# Antibody changes at the surface of a DUF6455 protein

The target is a DUF6455 domain-containing protein from Rhodobacterales.

Target sequence: MPGDRAQDACEEWDMPGTKTLKEHDALMTRMARLVGTDLEEAELRGDLSPEMRHDMLSRCVGCSAPQDCAHFLDTTNIAESTPDYCRNGMVLMALRDI

Starting antibody Fv, numbered sequentially along its heavy (H:) and light (L:) chains: VH: QVQLVQSGAEVKKPGESVKVSCKASGYTFTRYFMHWVRQAPGQGLEWMGWINPGVDFTQYNEKFKGRVTITADKSTSTAYMELSSLRSEDTAVYYCARDRQVLDYWGQGTTVTVSS VL: DIQMTQSPSSLSASVGDRVTITCKASQNILNALAWYQQKPGKAPKLLISSASTLQSGVPSRFSGSGSGTDFTLTISSLQPEDFATYFCQQIVLYPLTFGQGTKVEIK

This is the structural model for those sequences.
Amino acid sequence: MPGDRAQDACEEWDMPGTKTLKEHDALMTRMARLVGTDLEEAELRGDLSPEMRHDMLSRCVGCSAPQDCAHFLDTTNIAESTPDYCRNGMVLMALRDI
Amino acid sequence: QVQLVQSGAEVKKPGESVKVSCKASGYTFTRYFMHWVRQAPGQGLEWMGWINPGVDFTQYNEKFKGRVTITADKSTSTAYMELSSLRSEDTAVYYCARDRQVLDYWGQGTTVTVSS
Amino acid sequence: DIQMTQSPSSLSASVGDRVTITCKASQNILNALAWYQQKPGKAPKLLISSASTLQSGVPSRFSGSGSGTDFTLTISSLQPEDFATYFCQQIVLYPLTFGQGTKVEIK
């Protein structure tokens, strides 16, 4: 793990699956931003509960195309919608359009 | 054309287990989640969980966690749902359904009857 | 858990009638709602996603509307083949949950 910063104190970087969760959370957050959805703002407005965000992350961790997702995010600056393989597409677009 | 073909009806006694199969064809099995949903006689639909066969990752309805196991065999494009410690209230039709964000294709259903 | 409540539980209508079925969520589910049709002895069939988007091959007499907690499925001119039970489903929060169903009978 990096010693990238502190951990916070330390923590979850040493647990199995924690790296995967953080990697997928980053992909999910980048995908949201790419289609115009600000997940942090949605949480602050109460449109995205912590439980909903957790379940979105579960779908992303279970994604069958994470490399396609990363490639898309690395090569696209803005998009009108999520790719077909994104299981969070319906919810991300719903959050944007409110 | 997408098809999901399920195993045949089962009659079980309380306390036994049942394992239902769902063979997929007409699409790339590992690219879609597979859900299991059941329907008791004359009642609504109840979600049991899903698997992503591509990475063998699952999510379960907490109601069934501990009794349900969802698995997939990529080599035969077949998903399985096993429900253990059966009770009479587990009598239902069990469906597999493919997820592309919503459940767009469903198997024909498998009737499981649990009776003394 | 998010509870989905449909109204009415059943209805009877004549061919050509406009039929409206409602679905209420116990909390905000945005527009993340699907509608399914189920005929006796058959598996459910997807009709509508995202509250209002018709699935390919679904007749245009079906439409959906709503967002937040209140949703409606409308059949603008009921046909004999529309005799079925209809279910709504939220896809926002696990466990995924369905409405209890609305049975539509043709007079």
């Amino acid at each position: 793990m990096p010693g990238d910063r502190a951990q916070d104190a330390c923590e979850e970087w040493d647990m199995p699956g924690t790296k995967t969760l953080k990697e997928h959370d980053a992909l999910m957050t980048r995908m949201a931003r790419l289609v115009g959805t600000d997940l942090e703002e949605a949480e602050l407005r109460g449109d995205l509960s912590p439980e909903m965000r957790h379940d979105m992350l579960s779908r992303c961790v279970g994604c069958s195309a994470p490399q396609d997702c990363a490639h898309f995010l690395d090569t696209t600056n803005i998009a009108e919608s999520t790719p077909d393989y994104c299981r969070n597409g319906m919810v991300l677009m719903a959050l944007r359009d409110i | 054309q997408v098809q999901l073909v399920q195993s045949g009806a089962e009659v079980k006694k309380p306390g036994e287990s049942v394992k239902v199969s769902c063979k997929a064809s007409g699409y790339t099995f590992t690219r879609y989640f597979m859900h299991w949903v059941r329907q008791a006689p004359g009642q609504g639909l109840e979600w049991m969980g899903w698997i992503n066969p591509g990475v063998d990752f699952t999510q379960y309805n907490e109601k069934f966690k501990g009794r349900v196991t969802i698995t997939a065999d990529k080599s035969t494009s077949t998903a399985y749902m096993e429900l253990s410690s059966l009770r009479s209230e587990d009598t239902a039709v069990y469906y597999c359904a493919r997820d592309r964000q919503v459940l767009d294709y469903w198997g024909q259903g498998t009737t499981v009857t649990v009776s003394s | 858990d998010i509870q989905m409540t449909q109204s009415p539980s059943s209805l009877s209508a004549s061919v050509g009638d406009r039929v409206t079925i409602t679905c209420k969520a116990s909390q905000n589910i945005l527009n993340a709602l699907a509608w399914y049709q189920q005929k006796p002895g058959k598996a459910p069939k997807l009709l509508i996603s995202s509250a209002s988007t018709l699935q390919s091959g679904v007749p245009s007499r079906f439409s959906g509307s709503g967002s937040g907690t209140d949703f409606t499925l409308t059949i603008s001119s009921l046909q004999p083949e529309d005799f079925a039970t209809y279910f709504c489903q939220q896809i926002v929060l696990y466990p995924l949950t369905f409405g209890q169903g609305t049975k539509v009978e043709i007079k």

All structures and all shifts in binding described here are computed predictions, with no measurement to confirm them.

## CDR-L1 and CDR-H1

The first mutant combines L:N28Q and L:L30K in CDR-L1. In the starting design, which serves as the baseline, L:N28 grazes the target's D47, while L:L30 rests on A94 and L95 in a target helix. The result is a large predicted loss. The mutant cannot be placed reliably on the target, so its contacts are unknown. A charged lysine probably suits this nonpolar patch poorly, although the two changes cannot be judged separately.

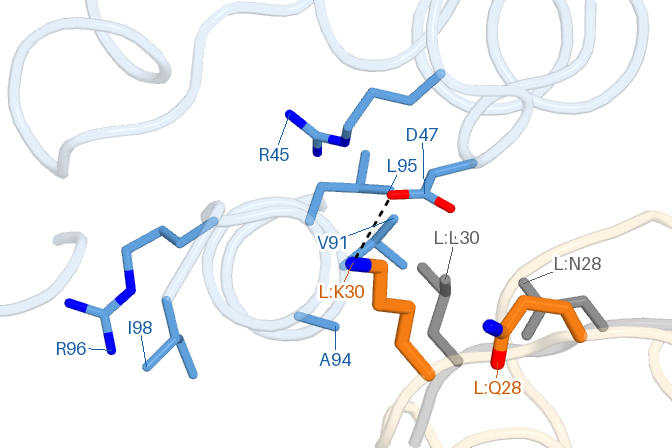
L:L30K and L:N28Q are shown near D47, A94 and L95, with old side chains in gray, new ones in orange and target residues in blue. In every panel, a dashed line is a polar contact in that particular model; the description keeps to bonds found in a majority of the models.

H:Y32I replaces a CDR-H1 tyrosine that only brushes the target's R87. Predicted binding is essentially unchanged, and the baseline stays. Isoleucine makes equally little contact; elsewhere, H:Q101 gains a hydrogen bond to the C86 backbone and H:N52 loses its packing against S64. The aromatic ring appears to contribute little.

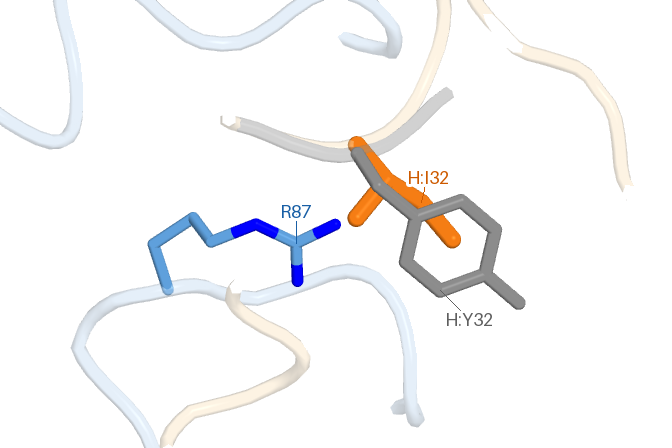
H:Y32I is shown beside the target's R87.

## Contacts with the target's helices and G62

Next, L:S50F is paired with L:Y94F. L:S50, in CDR-L2, lies at the fringe of the target's M90. L:Y94, in CDR-L3, packs against D55, hydrogen-bonds to it through the backbone and also bonds to R59. The pair is predicted to weaken binding sharply and is set aside. No dependable structure emerges. Removing the tyrosine hydroxyl may cost the R59 bond, and a ring in place of a small serine may crowd its surroundings.

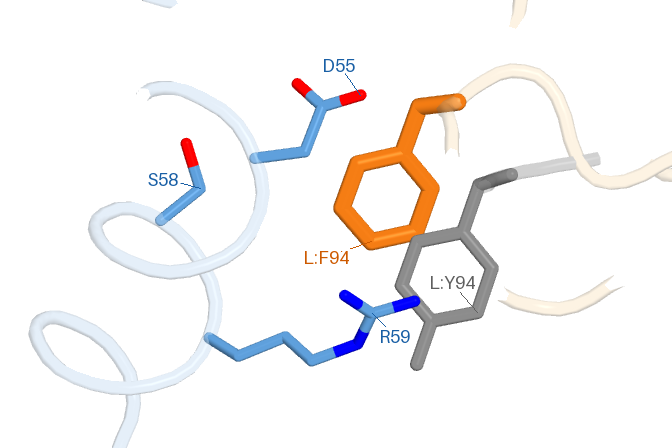
L:Y94F is shown with the target's D55, S58 and R59.

H:V102Y and L:V92D alter two valines that each lie against a target methionine: M90 for H:V102 in CDR-H3, and M52 for L:V92 in CDR-L3. A large predicted loss follows, and the baseline is kept. The binding arrangement is uncertain, but either change is a plausible cause. Tyrosine needs much more room than valine, and aspartate is costly to bury against a nonpolar side chain.

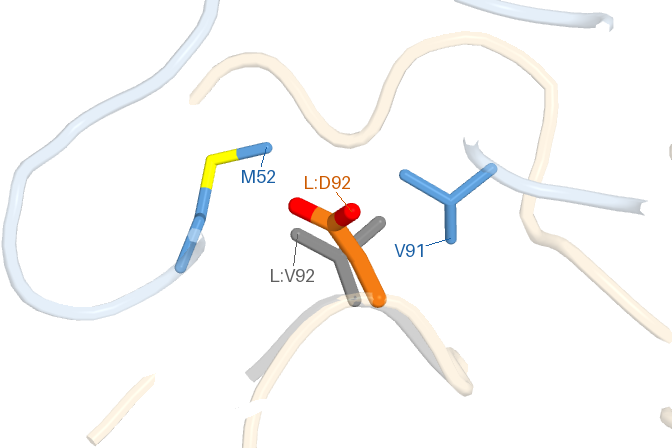
L:V92D is shown near M52 and V91, with the mutant laid onto the baseline's pose.

H:N52Y changes a CDR-H2 asparagine that hydrogen-bonds to the backbone of the target's G62 and packs against G62 and S64. This change is predicted to diminish binding and is dropped. The model gives no trustworthy placement. Since glycine lets a partner approach the backbone closely, the site may leave too little space for a tyrosine ring.

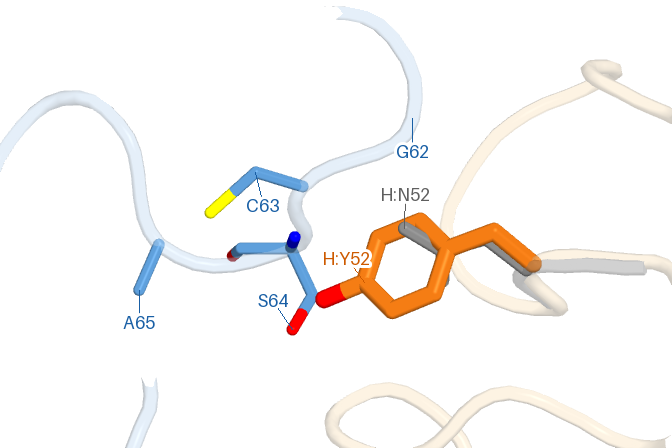
H:N52Y is shown by target residues G62 to A65, with the mutant laid onto the baseline's pose.

L:S50G removes the side chain of the CDR-L2 serine that skims M90. The outcome is a predicted loss, leaving the baseline in place. The complex is too uncertain to inspect, and so marginal an original contact does not explain the result. Serine may instead help the loop hold its shape.

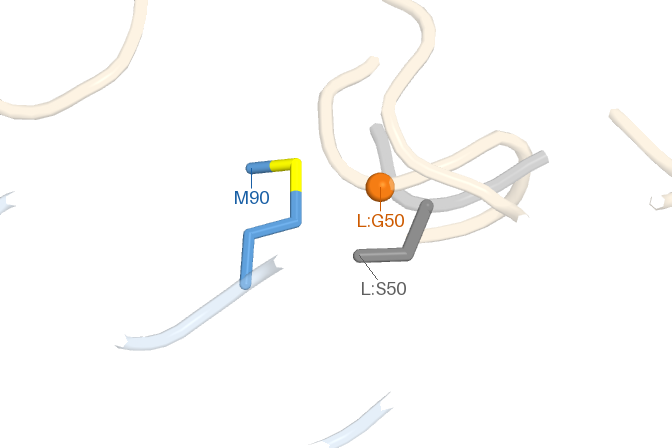
L:S50G is shown next to the target's M90.

## The heavy-chain loops and CDR-L3

H:R31P puts proline into CDR-H1, where H:R31 uses its backbone to hydrogen-bond with the target's S64 and R87. The prediction is about level with the baseline, which is retained. Proline keeps the R87 bond but not the S64 bond, and H:N52 also loses contact with S64. Because the original bonds come from the main chain, the arginine side chain is probably dispensable.

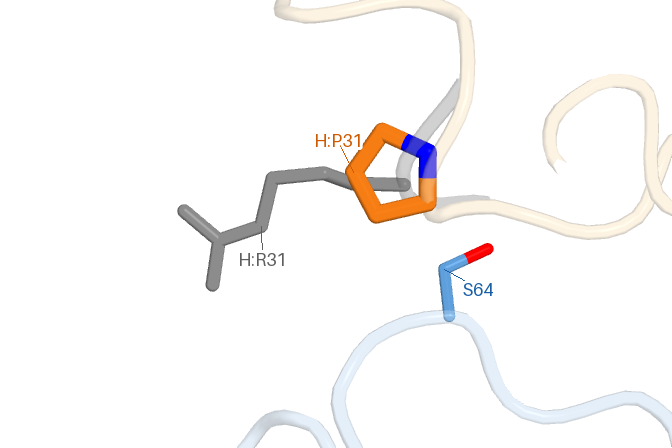
H:R31P is shown near S64, with the baseline antibody laid onto the mutant's pose.

Another mutant carries H:F33R and L:L93G. The CDR-H1 ring of H:F33 lies against G62 and R87, and L:L93 in CDR-L3 covers E51 and M52. Together the changes are predicted to diminish binding greatly, so neither is kept. Without a credible structure, the cause can only be inferred: arginine brings a positive charge close to the target's R87, while glycine gives up leucine's packing surface.

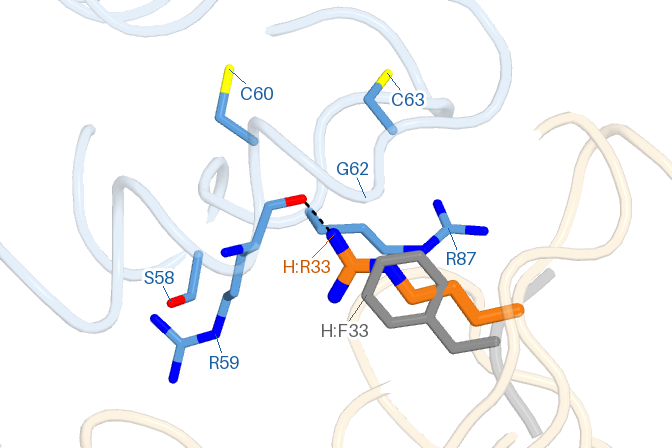
H:F33R is shown among the target's S58, R59, G62 and R87.

H:F57H exchanges the CDR-H2 ring that sits on V61 and G62 for a smaller, more polar one. Binding is predicted to hold steady, and the baseline remains. Histidine retains G62 and trades V61 for M15, while the H:N52 contact with S64 and the H:D99 backbone bond to R87 disappear. Either flat ring seems able to cover this surface.

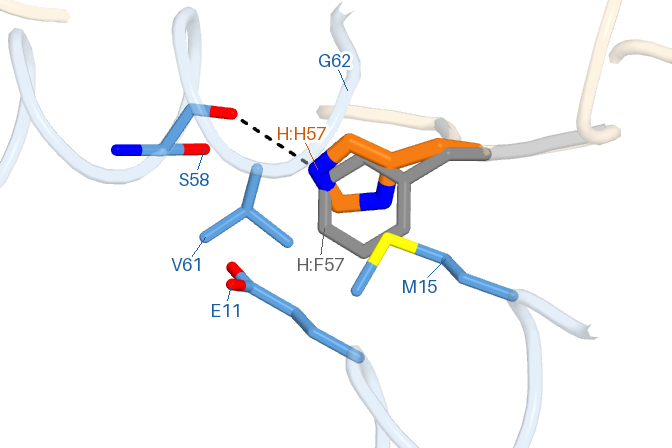
H:F57H is shown near M15, V61 and G62, with the baseline antibody laid onto the mutant's pose.

H:W50T is combined with L:L93H. H:W50 in CDR-H2 makes only glancing contact with S58 and R59, whereas L:L93 packs against E51 and M52. This mutant suffers a large predicted loss and goes no further. Its position on the target is unresolved. Shrinking tryptophan may remove support for neighboring loops, and histidine may fit M52 less well than leucine does.

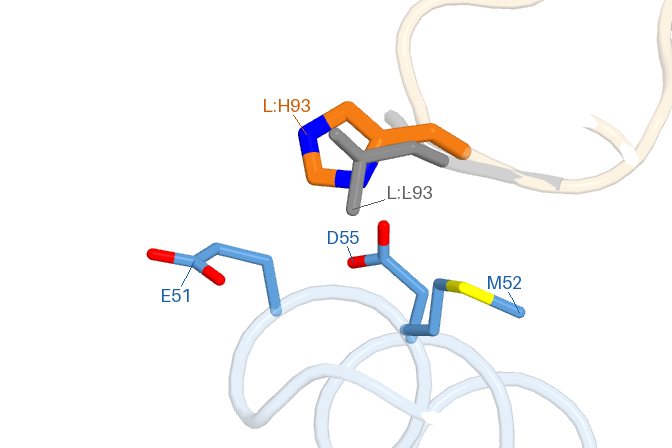
L:L93H is shown with the target's E51, M52 and D55.

L:L93R changes that same leucine, over E51 and M52, on its own. It is predicted to weaken binding, and the baseline stands. Although the acidic E51 and D55 might seem to invite arginine, no convincing complex forms in the model. Taken with the glycine and histidine mutants, this suggests that nonpolar packing matters more here than an opposite charge.

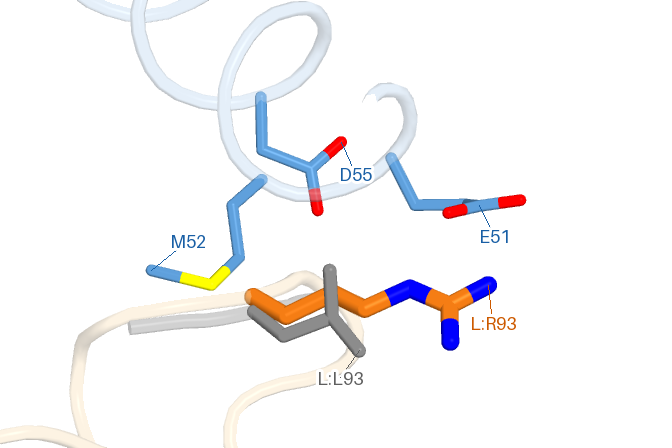
L:L93R is shown beside the target's E51, M52 and D55.

## Around R87 and the M90 patch

H:R100N and L:A32L are introduced together. In CDR-H3, H:R100 packs against the target's D84 and forms a salt bridge with it; in CDR-L1, L:A32 scarcely reaches M90. The mutant shows a large predicted gain and becomes the baseline, with both changes carried forward.

H:N100 now hydrogen-bonds to R87, and L:L32 spreads over M90, V91 and A94. Besides the salt bridge, the design loses the H:R31 bond to R87, the H:N52 contact with S64 and the L:N31 contact with A94. Leucine plausibly fills an underused hydrophobic space, while asparagine removes a positive charge near R87. Neither change is tested alone, so the credit belongs to the pair.

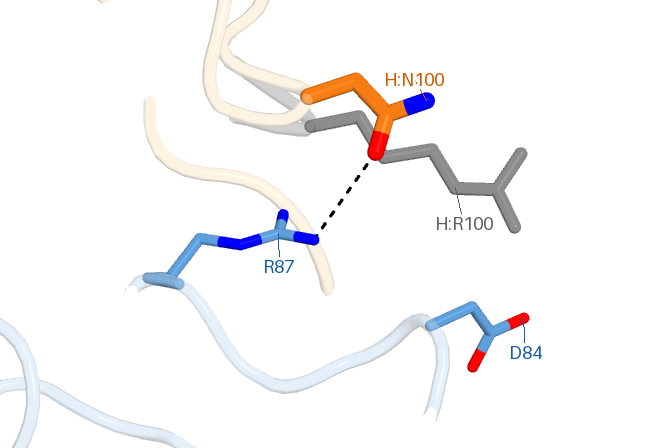
H:R100N is shown with the target's D84 and R87.

On this baseline, H:Y32F removes the hydroxyl from the tyrosine at the edge of R87. No appreciable change in binding is predicted, and the mutant is not adopted. Phenylalanine touches R87 just as lightly. Like the isoleucine result, this suggests a permissive position.

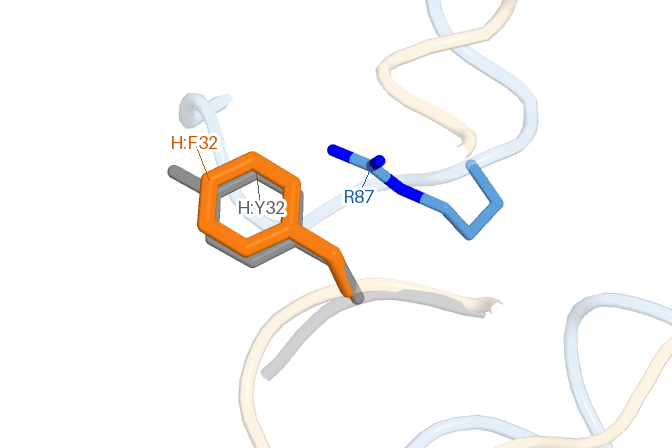
H:Y32F is shown next to the target's R87.

The next mutant joins H:F33Y with L:L30N. In the current baseline, H:F33 packs against R59, G62 and R87, and L:L30 against A94, L95 and I98. These changes are predicted to weaken binding severely and are discarded.

H:Y33 keeps its packing on G62 and R87 and hydrogen-bonds to the backbones of R59, G62 and C63. L:N30 leaves the nonpolar patch to bond with the D47 backbone, L:N28 also bonds to D47, and H:V55 loses contact with G62. New hydrogen bonds must repay the cost of displacing water, and here they may not compensate for the lost packing. Both mutants that make L:L30 polar fare badly, though each carries a second change.

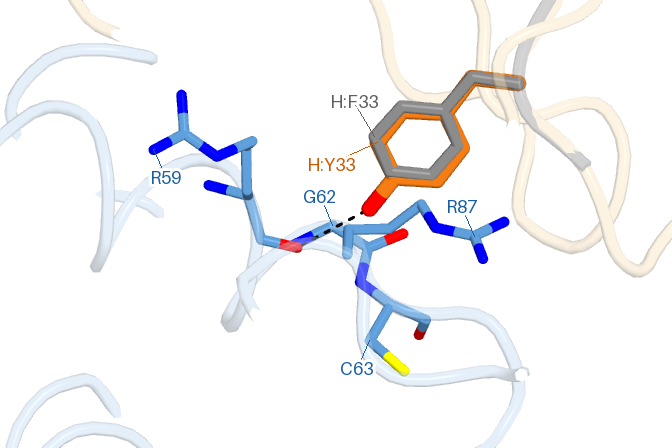
H:F33Y is shown near R59, G62, C63 and R87, with the baseline antibody laid onto the mutant's pose.

H:N100F and L:Y94F replace two polar groups with plain rings. H:N100 hydrogen-bonds to R87, while L:Y94 bonds to R59 and holds D55 through packing and a backbone bond. The pair yields a predicted loss, so the baseline is unchanged. H:F100 lies against D84 without bonding to R87. L:F94 keeps its D55 contacts but merely packs against R59. L:I91 gains a backbone bond to R59, and H:F33 loses contact with that residue. Giving up side-chain hydrogen bonds to both target arginines is a likely cause.

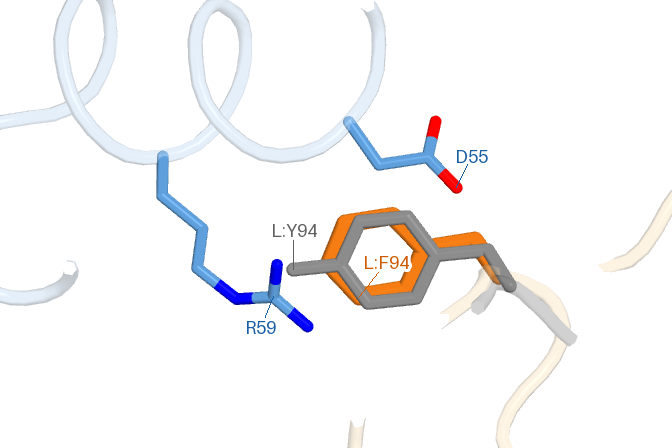
L:Y94F is shown with the target's D55 and R59.

## The G62 contact and CDR-L1

H:N52S shortens the CDR-H2 asparagine that packs against G62 and hydrogen-bonds to its backbone. This single change is predicted to boost binding greatly, and it joins H:R100N and L:A32L in the baseline. Serine makes the same contacts, so these alone do not explain the gain. Its smaller side chain may form the bond with less crowding, which would also fit the earlier result with tyrosine.

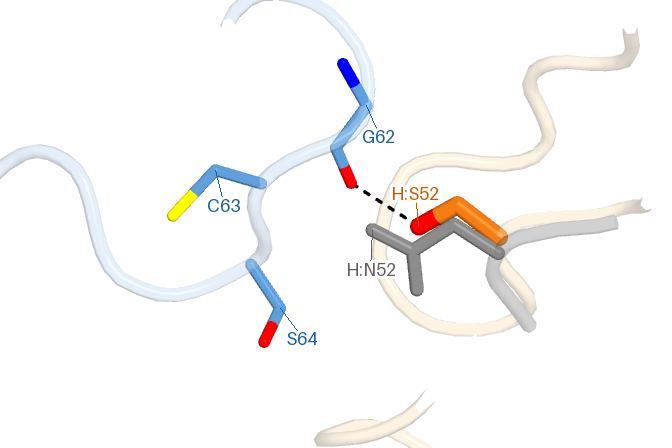
H:N52S is shown beside the target's G62, C63 and S64.

H:S52I is then paired with L:L32R. H:S52 supplies the hydrogen bond to G62, and L:L32 rests on M90, V91 and A94. The mutant brings a large predicted loss, and the baseline is retained. No reliable binding geometry is found. Branched isoleucine has no side-chain group to bond with G62, and arginine puts a charge on a hydrophobic patch; either or both may be responsible.

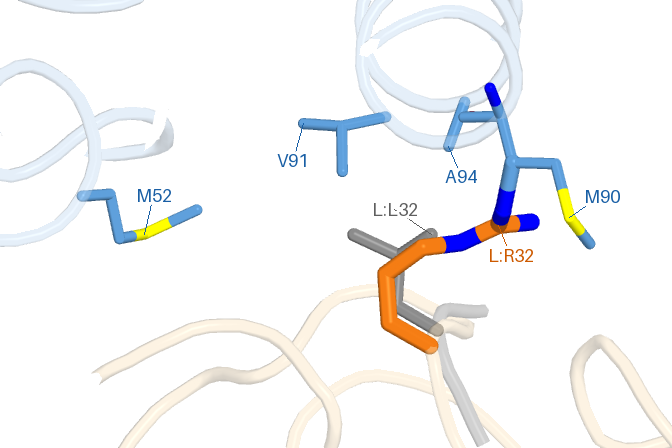
L:L32R is shown near the target's M52, M90, V91 and A94.

## What the target wants from a binder

The best design carries H:N52S, H:R100N and L:A32L. It has a confidently modelled interface and a large predicted gain over the starting antibody.

Final sequences: VH: QVQLVQSGAEVKKPGESVKVSCKASGYTFTRYFMHWVRQAPGQGLEWMGWISPGVDFTQYNEKFKGRVTITADKSTSTAYMELSSLRSEDTAVYYCARDNQVLDYWGQGTTVTVSS VL: DIQMTQSPSSLSASVGDRVTITCKASQNILNLLAWYQQKPGKAPKLLISSASTLQSGVPSRFSGSGSGTDFTLTISSLQPEDFATYFCQQIVLYPLTFGQGTKVEIK

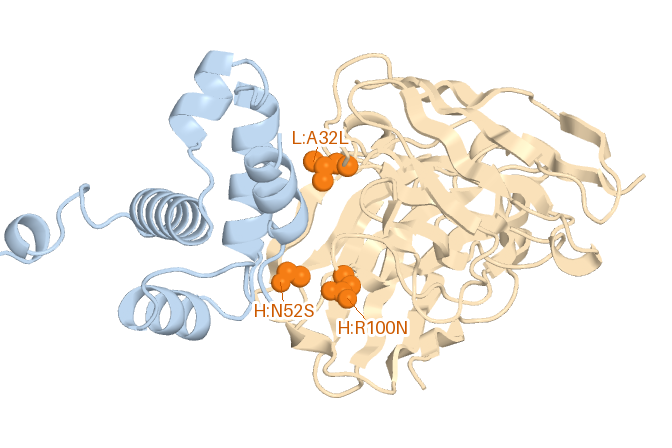
The whole final complex is shown with the target in pale blue, the antibody in pale orange and the side chains that differ from the start as orange spheres.

The predictions favor nonpolar side chains over the target's helical patch of M90, V91, A94 and L95, which is covered by L:L30, L:L32 and H:V102, with H:Q101 bonding to the G89 and M90 backbones. M52 is similarly met by L:V92 and L:L93. Mutants that bring charged or polar residues to the light-chain positions on these patches consistently lose predicted binding, though most also carry another change.

At G62, the predictions favor a small hydrogen-bonding residue, H:S52, flanked by the rings of H:F33 and H:F57. The target's arginines appear to suit neutral polar partners, with H:N100 at R87 and L:Y94 at R59. By contrast, H:R31, H:Y32 and H:F57 tolerate the replacements tried without benefiting from them.

The changes to avoid, on these predictions, are added bulk at H:52, glycine at L:50, and the exchange of hydrophobic packing for a charge or extra hydrogen bonds. The original salt bridge to D84 need not be preserved.